The target is the cell division protein ZapA.

Target sequence: MSIENSSNKSEVKVEILGKEYKIKGNESPEYIKNIASFVNEHMKEIQEYAPSLSTNRIIILGVLNLADKLYKVQEMNGKLKEDNNKLESSFKKILSENNKLKEQNRTLKEEYEEFLDLIEKGELG

Starting minibinder: SSAAETIVRIMLALLSDLREEDEGENSEQLSRLLQRAQEMRESIKSGDGGNSESDPSKLRAFRKAARAFLEAEERSQ

Modelled complex:
């Protein structure tokens, strides 16, 4: 029906600790379900480790742990982006210098050949 | 849109459900926790504007609110 509505948002049903939730997002339903599966496995690990904890405590502990991981990954991504930019800049400089050296080599070779021609014709001595 | 934003959306859905099911004494702590989670989401979404200190402080605020909730829940049982 509407082209814009099919691409804007999806509402996806996911399962966390046996309960269903509706998640809206711009990502595909498959992507959202994959992320939810990751979250669910994380929550199940906590539940298995401490089976006497209430569901509320398992959810809060899991969310806290995920928040810690997200901030650590975000910091690492920022550092990697900075390093990647520095490497790209260095590569461009090396490539430019390589091209300059190739040009100098070509010029020196031409000058040497011209000098040899002058010697052969006896113009230098 | 990163996996990080999707994870936080799921976290908000989980926390919202906990608040809806809470009939009493933990509702205020859950509301504060939701507010801190929304602040974390905005920090991730905006790329934090280059201020790295706001990321650690929002995480610390969220952790403090989560621990307060867990302590209050335990005492109410």
């Amino acid at each position: 029906m509407s082209i814009e509505n099919s691409s804007n948002k999806s509402e996806v049903k996911v399962e966390i600790l046996g309960k269903e939730y509706k998640i809206k997002g711009n990502e595909s339903p498959e992507y959202i379900k994959n992320i939810a599966s990751f979250v669910n496995e994380h929550m199940k690990e906590i539940q298995e480790y401490a089976p006497s904890l209430s569901t509320n405590r398992i959810i809060i502990l899991g969310v806290l742990n995920l928040a810690d991981k997200l901030y650590k990954v975000q910091e690492m991504n920022g550092k990697l982006k900075e390093d990647n930019n520095k490497l790209e800049s260095s590569f461009k400089k090396i490539l430019s210098e390589n091209n300059k050296l190739k040009e100098q080599n070509r010029t020196l070779k031409e000058e040497y050949e011209e000098f040899l021609d002058l010697i052969e014709k006896g113009e230098l001595g | 849109s990163s996996a990080a934003e999707t994870i936080v959306r799921i976290m908000l859905a989980l926390l919202s459900d906990l608040r809806e099911e809470d009939e009493g004494e933990n509702s205020e702590q859950l509301s504060r926790l939701l507010q801190r989670a929304q602040e974390m989401r905005e920090s991730i979404k905006s790329g934090d504007g280059g201020n790295s200190e706001s990321d650690p402080s929002k995480l610390r605020a969220f952790r403090k609110a989560a621990r307060a909730f867990l302590e209050a829940e335990e005492r109410s049982q």

All structures and outcomes here were computed from a model of the interface, not measured.

## Round 1: Positions 3, 15, 17 and 69

With Ala3Tyr, Leu15Lys, Asp17Ile and Phe69Trp, the binder was predicted to bind far less tightly than the starting design. In helix 1, Asp17 had formed a salt bridge with target Lys19, which isoleucine cannot do. The variant could not be placed reliably, so the cause remained uncertain.

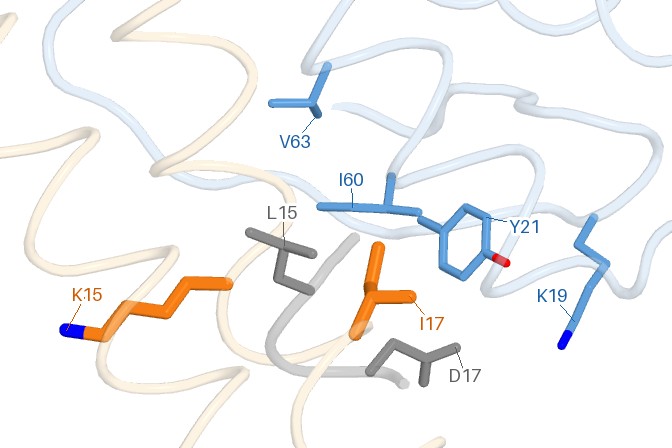
Asp17Ile and Leu15Lys near target Lys19, Tyr21, Ile60 and Val63, with old side chains gray, new ones orange and target residues blue. Dashes in these pictures mark polar contacts in a single prediction; a bond that most other predictions lack is treated as absent in the text.

## Round 2: Positions 13, 17, 63 and 70

Predicted affinity fell steeply with Ala13Trp, Asp17Met, Arg63Thr and Leu70Gln. Met17 still touched target Lys19 but could not pair with its charge. In helix 3, Gln70 gave up leucine's packing against target Arg57 and Ile60 and a backbone hydrogen bond to Arg57. Either loss could have contributed.

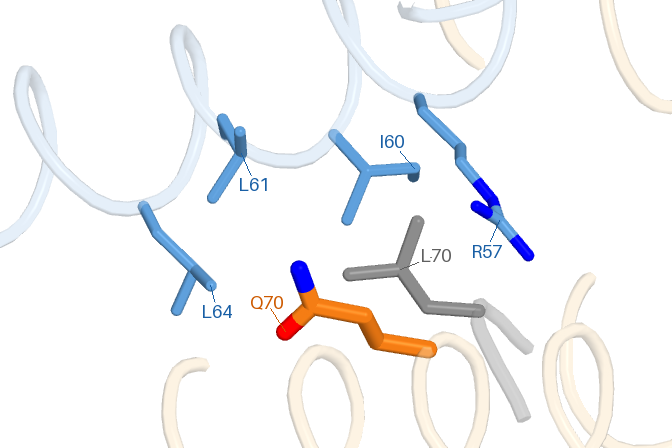
Leu70Gln beside target Arg57, Ile60, Leu61 and Leu64.

## Round 3: Positions 10, 58, 62 and 66

Ile10Tyr, Lys58Tyr, Phe62Leu and Ala66Tyr were predicted to weaken binding severely. Ile10 of helix 1 had nestled among target Ile23, Ile35, Ala36 and Val39. Tyrosine may be too large and polar for that hydrophobic pocket, though there was no trustworthy structure to check.

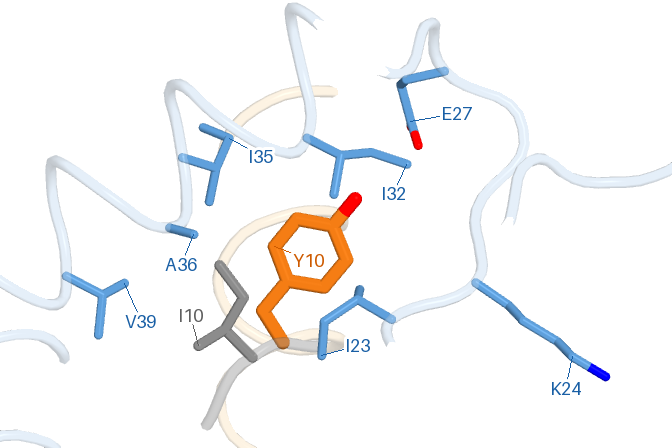
Ile10Tyr among target Ile23, Ile35, Ala36 and Val39.

## Round 4: Positions 9, 13, 18 and 73

With Arg9Phe, Ala13Glu, Leu18Phe and Glu73Val, the modelled association deteriorated sharply. Phe9 and Val73 lacked the polar groups that had hydrogen-bonded to the target's Lys24 backbone and Asn56, respectively, and Phe18 lost leucine's contact with target Ile59. New packing at binder positions 9 and 13 apparently did not compensate.

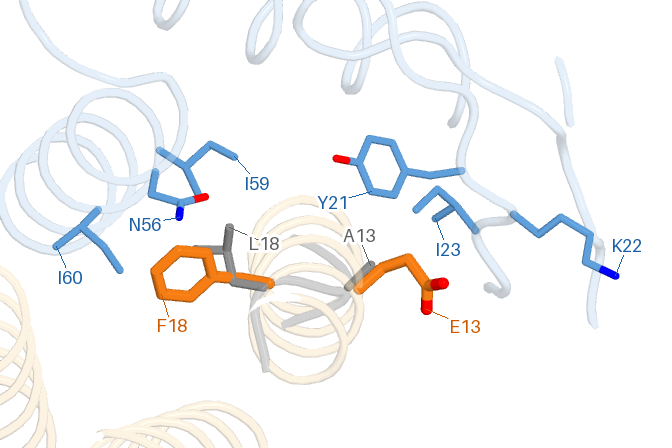
Leu18Phe and Ala13Glu with target Tyr21, Ile23, Asn56, Ile59 and Ile60.

## Round 5: Position 74

What Glu74Asp did, basically, was leave predicted binding as it was. This helix 3 glutamate had only grazed target Arg57, whereas aspartate formed a salt bridge with it. Perhaps the pairing merely repaid the cost of shedding water. The starting design remained the best design so far.

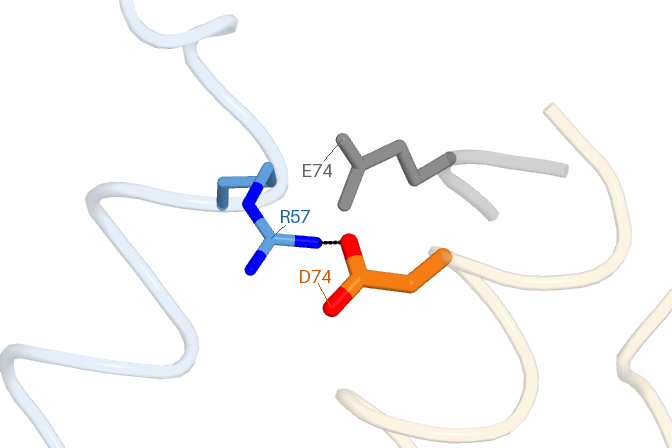
Glu74Asp next to target Arg57.

## Round 6: Positions 15, 63, 66 and 73

With Leu15Phe, Arg63Tyr, Ala66Tyr and Glu73Met, the binder was expected to hold the target far less tightly. Three new rings may have crowded target Ile60, Val63 and Leu64, and methionine could not reproduce Glu73's hydrogen bond to target Asn56. No dependable complex emerged to confirm either idea.

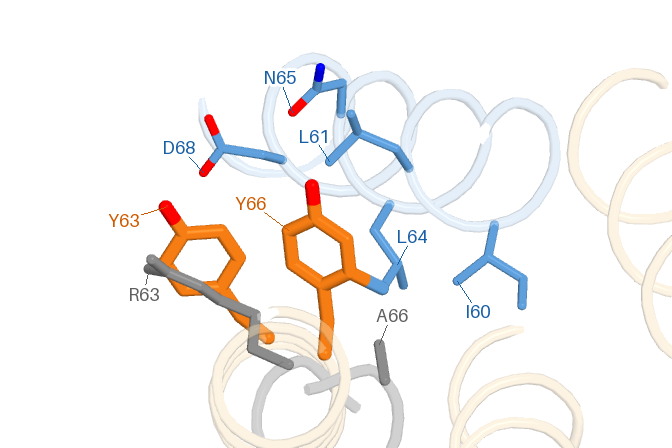
Ala66Tyr and Arg63Tyr near target Ile60, Leu61, Leu64 and Asp68.

## Round 7: Position 63

Predicted affinity rose with Arg63Met. In helix 3, arginine had rested against target Leu64 alone, while methionine also reached Ala67, Asp68 and Tyr71. A flexible, uncharged chain probably suited this largely hydrophobic surface better. Other contacts shifted too: binder Arg60 gained target Tyr71, while binder Phe62 lost target Leu64. The replacement was carried forward.

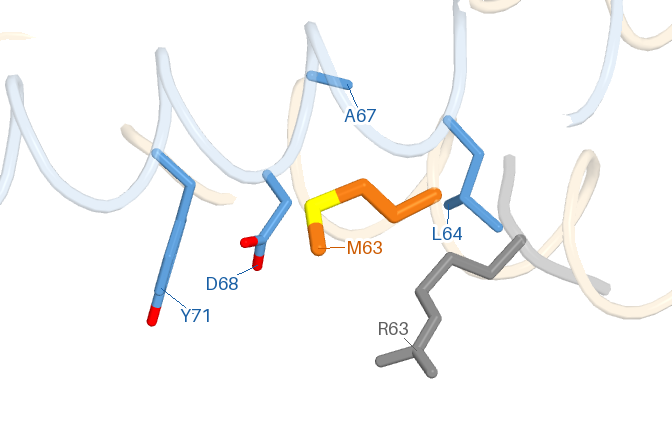
Arg63Met against target Leu64, Ala67, Asp68 and Tyr71.

## Round 8: Positions 6, 56, 59 and 66

Thr6Ile, Pro56Leu, Leu59Ile and Ala66Thr were predicted to improve binding. In helix 1, Ile6 kept target Ile35 and traded Ile32 for Glu27 and Tyr31. In helix 3, Leu56 extended proline's contact with target Tyr71 to Gln74 and Glu75, while Ile59 and Thr66 kept their predecessors' partners. Broader packing plausibly helped, but no single replacement could be credited. All four joined Met63 in the best design so far.

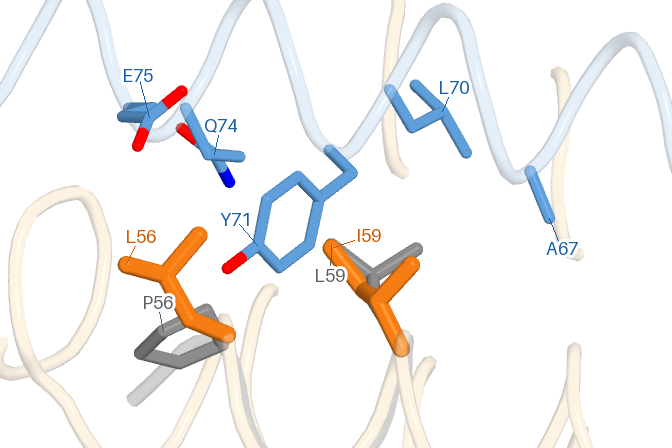
Leu59Ile and Pro56Leu along target Ala67, Leu70, Tyr71, Gln74 and Glu75.

## Round 9: Positions 3, 62, 63 and 69

With Ala3Asp, Phe62Tyr, Met63Ala and Phe69Met, the computed association became much poorer. Asp3 gained a hydrogen bond to target Tyr31, but Tyr62 let go of target Val63 and Ala67, Met69 left target Ile60, and Ala63 scarcely reached target Leu64. The loss of so much helix 3 packing was the likely cause.

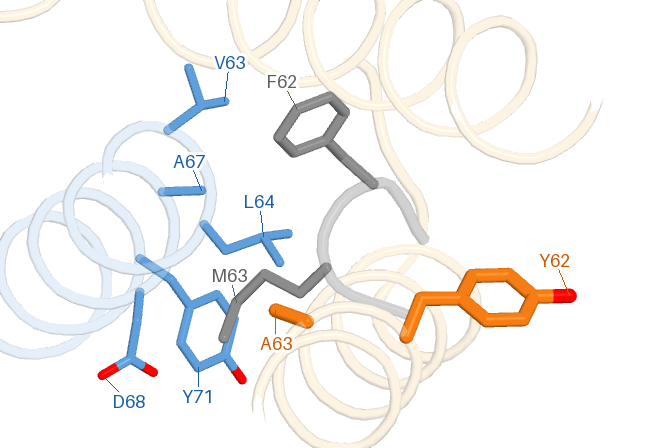
Met63Ala and Phe62Tyr facing target Val63, Leu64, Ala67, Asp68 and Tyr71.

## Round 10: Positions 11, 51, 66 and 69

What Met11Trp, Asn51Gln, Thr66Tyr and Phe69Arg did was greatly reduce predicted binding. Trp11 added target Ala67 and Leu70 to methionine's partners, Val63 and Leu66, and Tyr66 moved from target Leu64 to Ile60 and Leu61. Meanwhile Arg69 lost target Ile60, and Gln51 lost target Lys81. Extra bulk and a charge beside a hydrophobic patch may both have hurt.

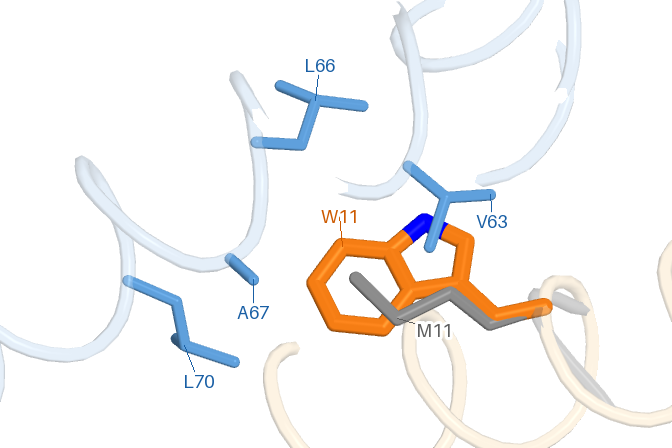
Met11Trp beside target Val63, Leu66, Ala67 and Leu70.

## Round 11: Positions 6, 14, 17 and 62

With Ile6Leu, Leu14His, Asp17Asn and Phe62Tyr, the binder was modelled as binding much less tightly. His14 hydrogen-bonded to target Tyr21 but lost leucine's contact with Ile16, and neutral Asn17 forfeited the salt bridge to target Lys19. Tyr62 kept its packing this time, which suggested that the trouble lay in helix 1.

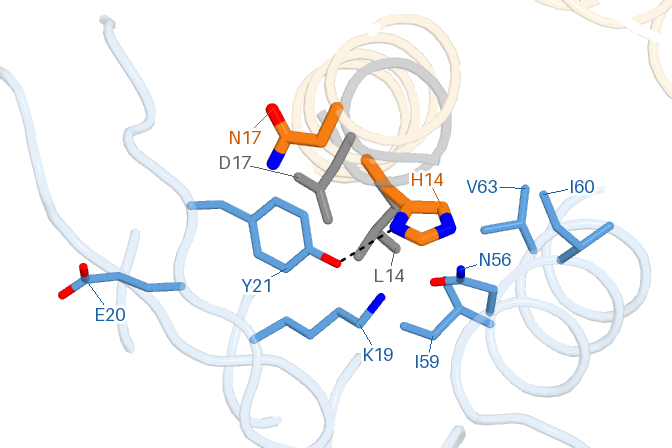
Leu14His and Asp17Asn near target Lys19, Tyr21, Asn56 and Ile59.

## Round 12: Position 10

Predicted affinity stayed about level with Ile10Val. The smaller side chain kept target Ile16, Ile23 and Val39 but no longer reached Ile35 or Ala36. The pocket seemed to tolerate a shorter branched aliphatic residue, though isoleucine was retained.

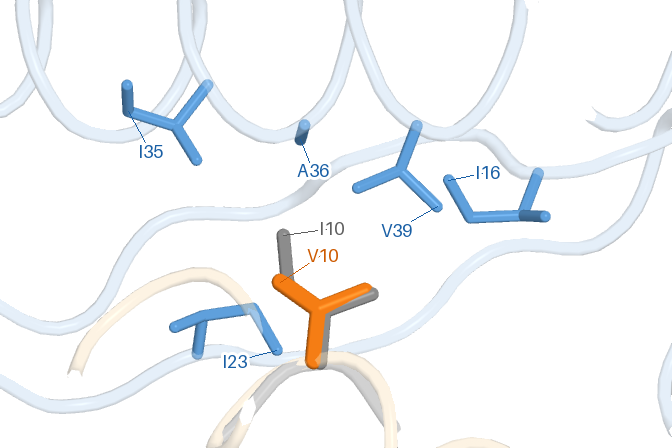
Ile10Val among target Ile16, Ile23, Ile35, Ala36 and Val39.

## Round 13: Positions 30, 51, 60 and 70

Leu30Phe, Asn51His, Arg60Val and Leu70Ile were expected to leave binding much as it was, and were not kept. His51, in a loop, lost target Lys81, and Val60 touched target Tyr71 without arginine's hydrogen bond. Ile70 held target Ile60 but released Arg57 and Leu61. The lost contacts therefore looked dispensable.

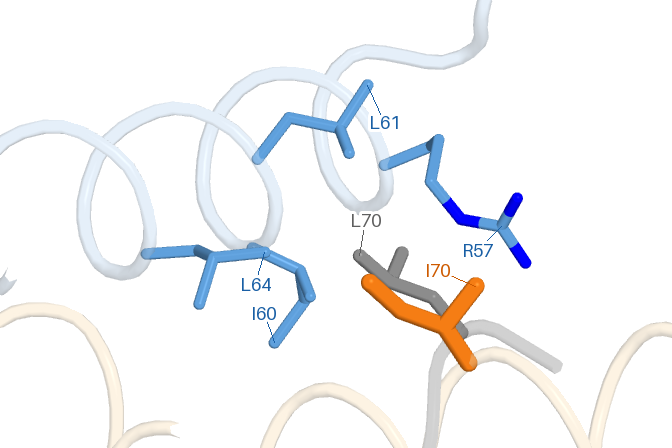
Leu70Ile beside target Arg57, Ile60, Leu61 and Leu64.

## Round 14: Positions 7, 33, 62 and 73

With Ile7Tyr, Leu33Phe, Phe62Leu and Glu73Asp, the predicted association deteriorated badly. Binder Ile7 had fitted against target Ile35, Phe38 and Leu66, where tyrosine might lack room. Shortening binder Phe62 and Glu73 might also have cost packing and a salt bridge to target Arg57. The variant's position was too uncertain to tell.

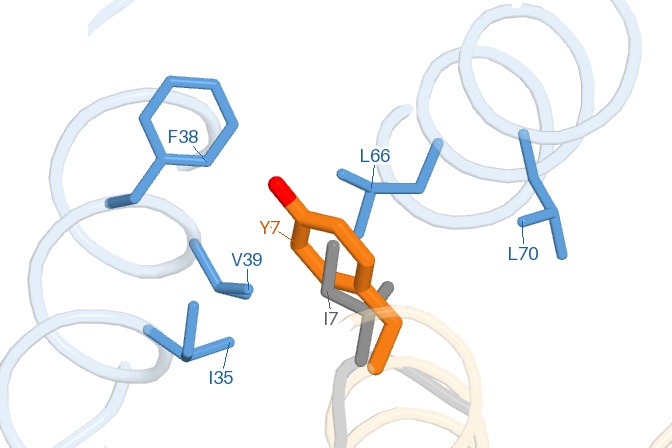
Ile7Tyr among target Ile35, Phe38, Val39, Leu66 and Leu70.

## Round 15: Position 44

Ile44Arg essentially left computed binding alone and was not adopted. Old and new side chains both just brushed target Gln74, so this helix 2 site was probably too peripheral for a charge to matter.

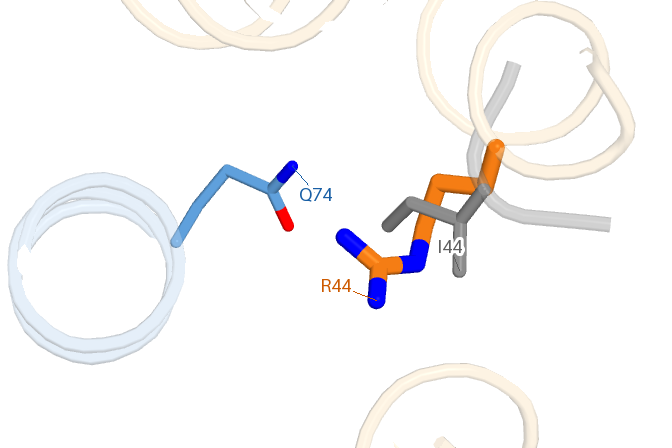
Ile44Arg near target Gln74.

## Round 16: Positions 14, 51, 56 and 62

With Leu14Glu, Asn51Leu, Leu56Met and Phe62Met, the binder was predicted to bind far more weakly. Leu14 had lain against target Ile16, Tyr21 and Ile59, where burying a carboxylate should be costly. With other replacements present and no reliable placement, that remained an inference.

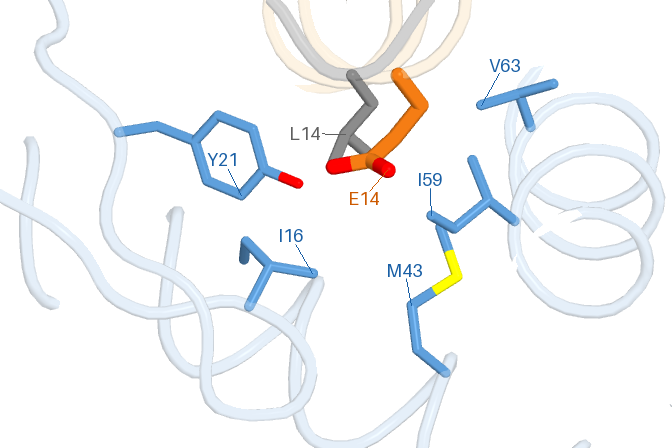
Leu14Glu, laid onto the earlier design's pose, with target Ile16, Tyr21, Met43, Ile59 and Val63.

## Round 17: Position 13

Computed affinity hardly moved with Ala13Tyr. Alanine had touched target Tyr21, whereas tyrosine lay along the target strand at Lys22 and Ile23 and hydrogen-bonded to the Lys24 backbone. Binder Ile10 lost target Ile16 and Ile23, possibly cancelling the gain. Alanine stayed.

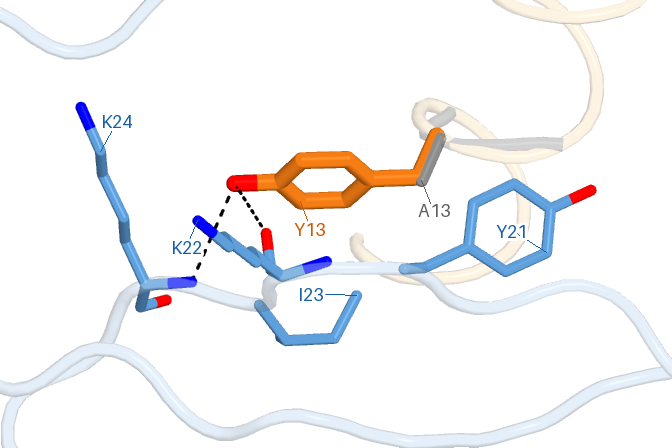
Ala13Tyr along target Tyr21, Lys22, Ile23 and Lys24.

## Round 18: Position 55

Asp55Tyr was predicted to leave binding about the same. The ring, in helix 3, settled against target Gln74, which aspartate had only skimmed. Binder Arg9 lost its salt bridge to target Glu27, and binder Leu56 lost target Glu75, perhaps making an even trade. The replacement was dropped.

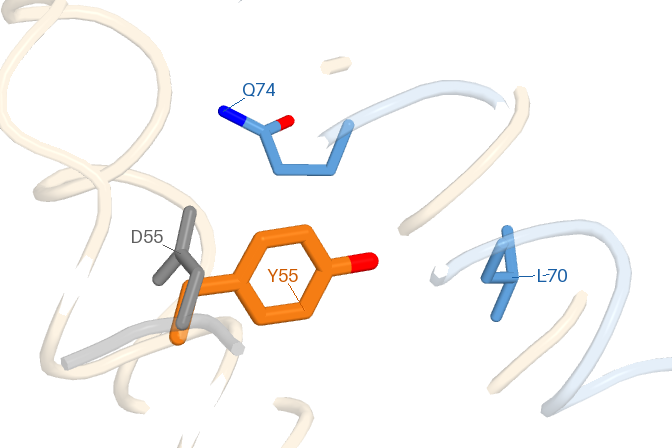
Asp55Tyr near target Leu70 and Gln74.

## Round 19: Positions 41, 50, 56 and 67

With Arg41Tyr, Gly50Gln, Leu56Met and Arg67Met, the modelled association held steady. Both methionines preserved the existing contacts, and Gln50 stayed at the fringe. Tyr41 removed a positive charge near target Lys9 without evident benefit. None was carried forward.

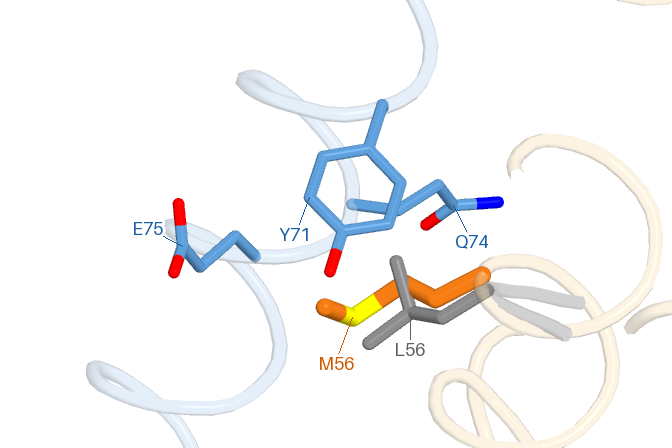
Leu56Met against target Tyr71, Gln74 and Glu75.

## The best design

The overall best came from round 8, with Thr6Ile, Pro56Leu, Leu59Ile, Arg63Met and Ala66Thr. It had a confidently modelled interface and was predicted to bind far better than the starting design.

Final sequence: SSAAEIIVRIMLALLSDLREEDEGENSEQLSRLLQRAQEMRESIKSGDGGNSESDLSKIRAFMKATRAFLEAEERSQ

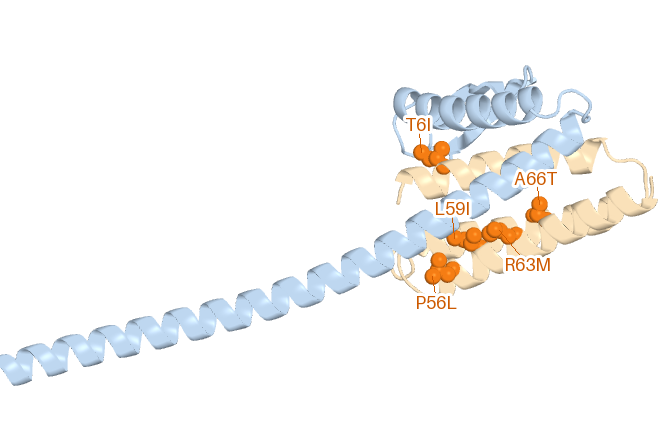
The final complex, with the target pale blue, the binder pale orange and side chains that differ from the start as orange spheres.

## What ZapA wants from a binder

The predictions favored two largely hydrophobic helical faces. On binder helix 1, Ile6, Ile7, Ile10, Met11, Leu14 and Leu18 supplied the packing, with valine acceptable at position 10. Charged residues flanked them: Asp17 and Glu21 paired with target Lys19, and Arg9 met target Glu27 and the Lys24 backbone.

On binder helix 3, the predictions favored aliphatic residues at 56 and 59 against target Tyr71, phenylalanines at 62 and 69, a small residue at 66, leucine or isoleucine at 70, and glutamate at 73 beside target Arg57. Methionine at 63 had the clearest support, as the only replacement to improve predicted binding on its own.

The predictions disfavored variants with large aromatics at binder positions 7, 10, 11 or 66, polar residues at 14, no acid at 17, or either phenylalanine replaced. These changes always came in groups, so each warning is tentative. Adding contacts at the rim, at binder positions 13, 55 or 74, brought no clear predicted gain.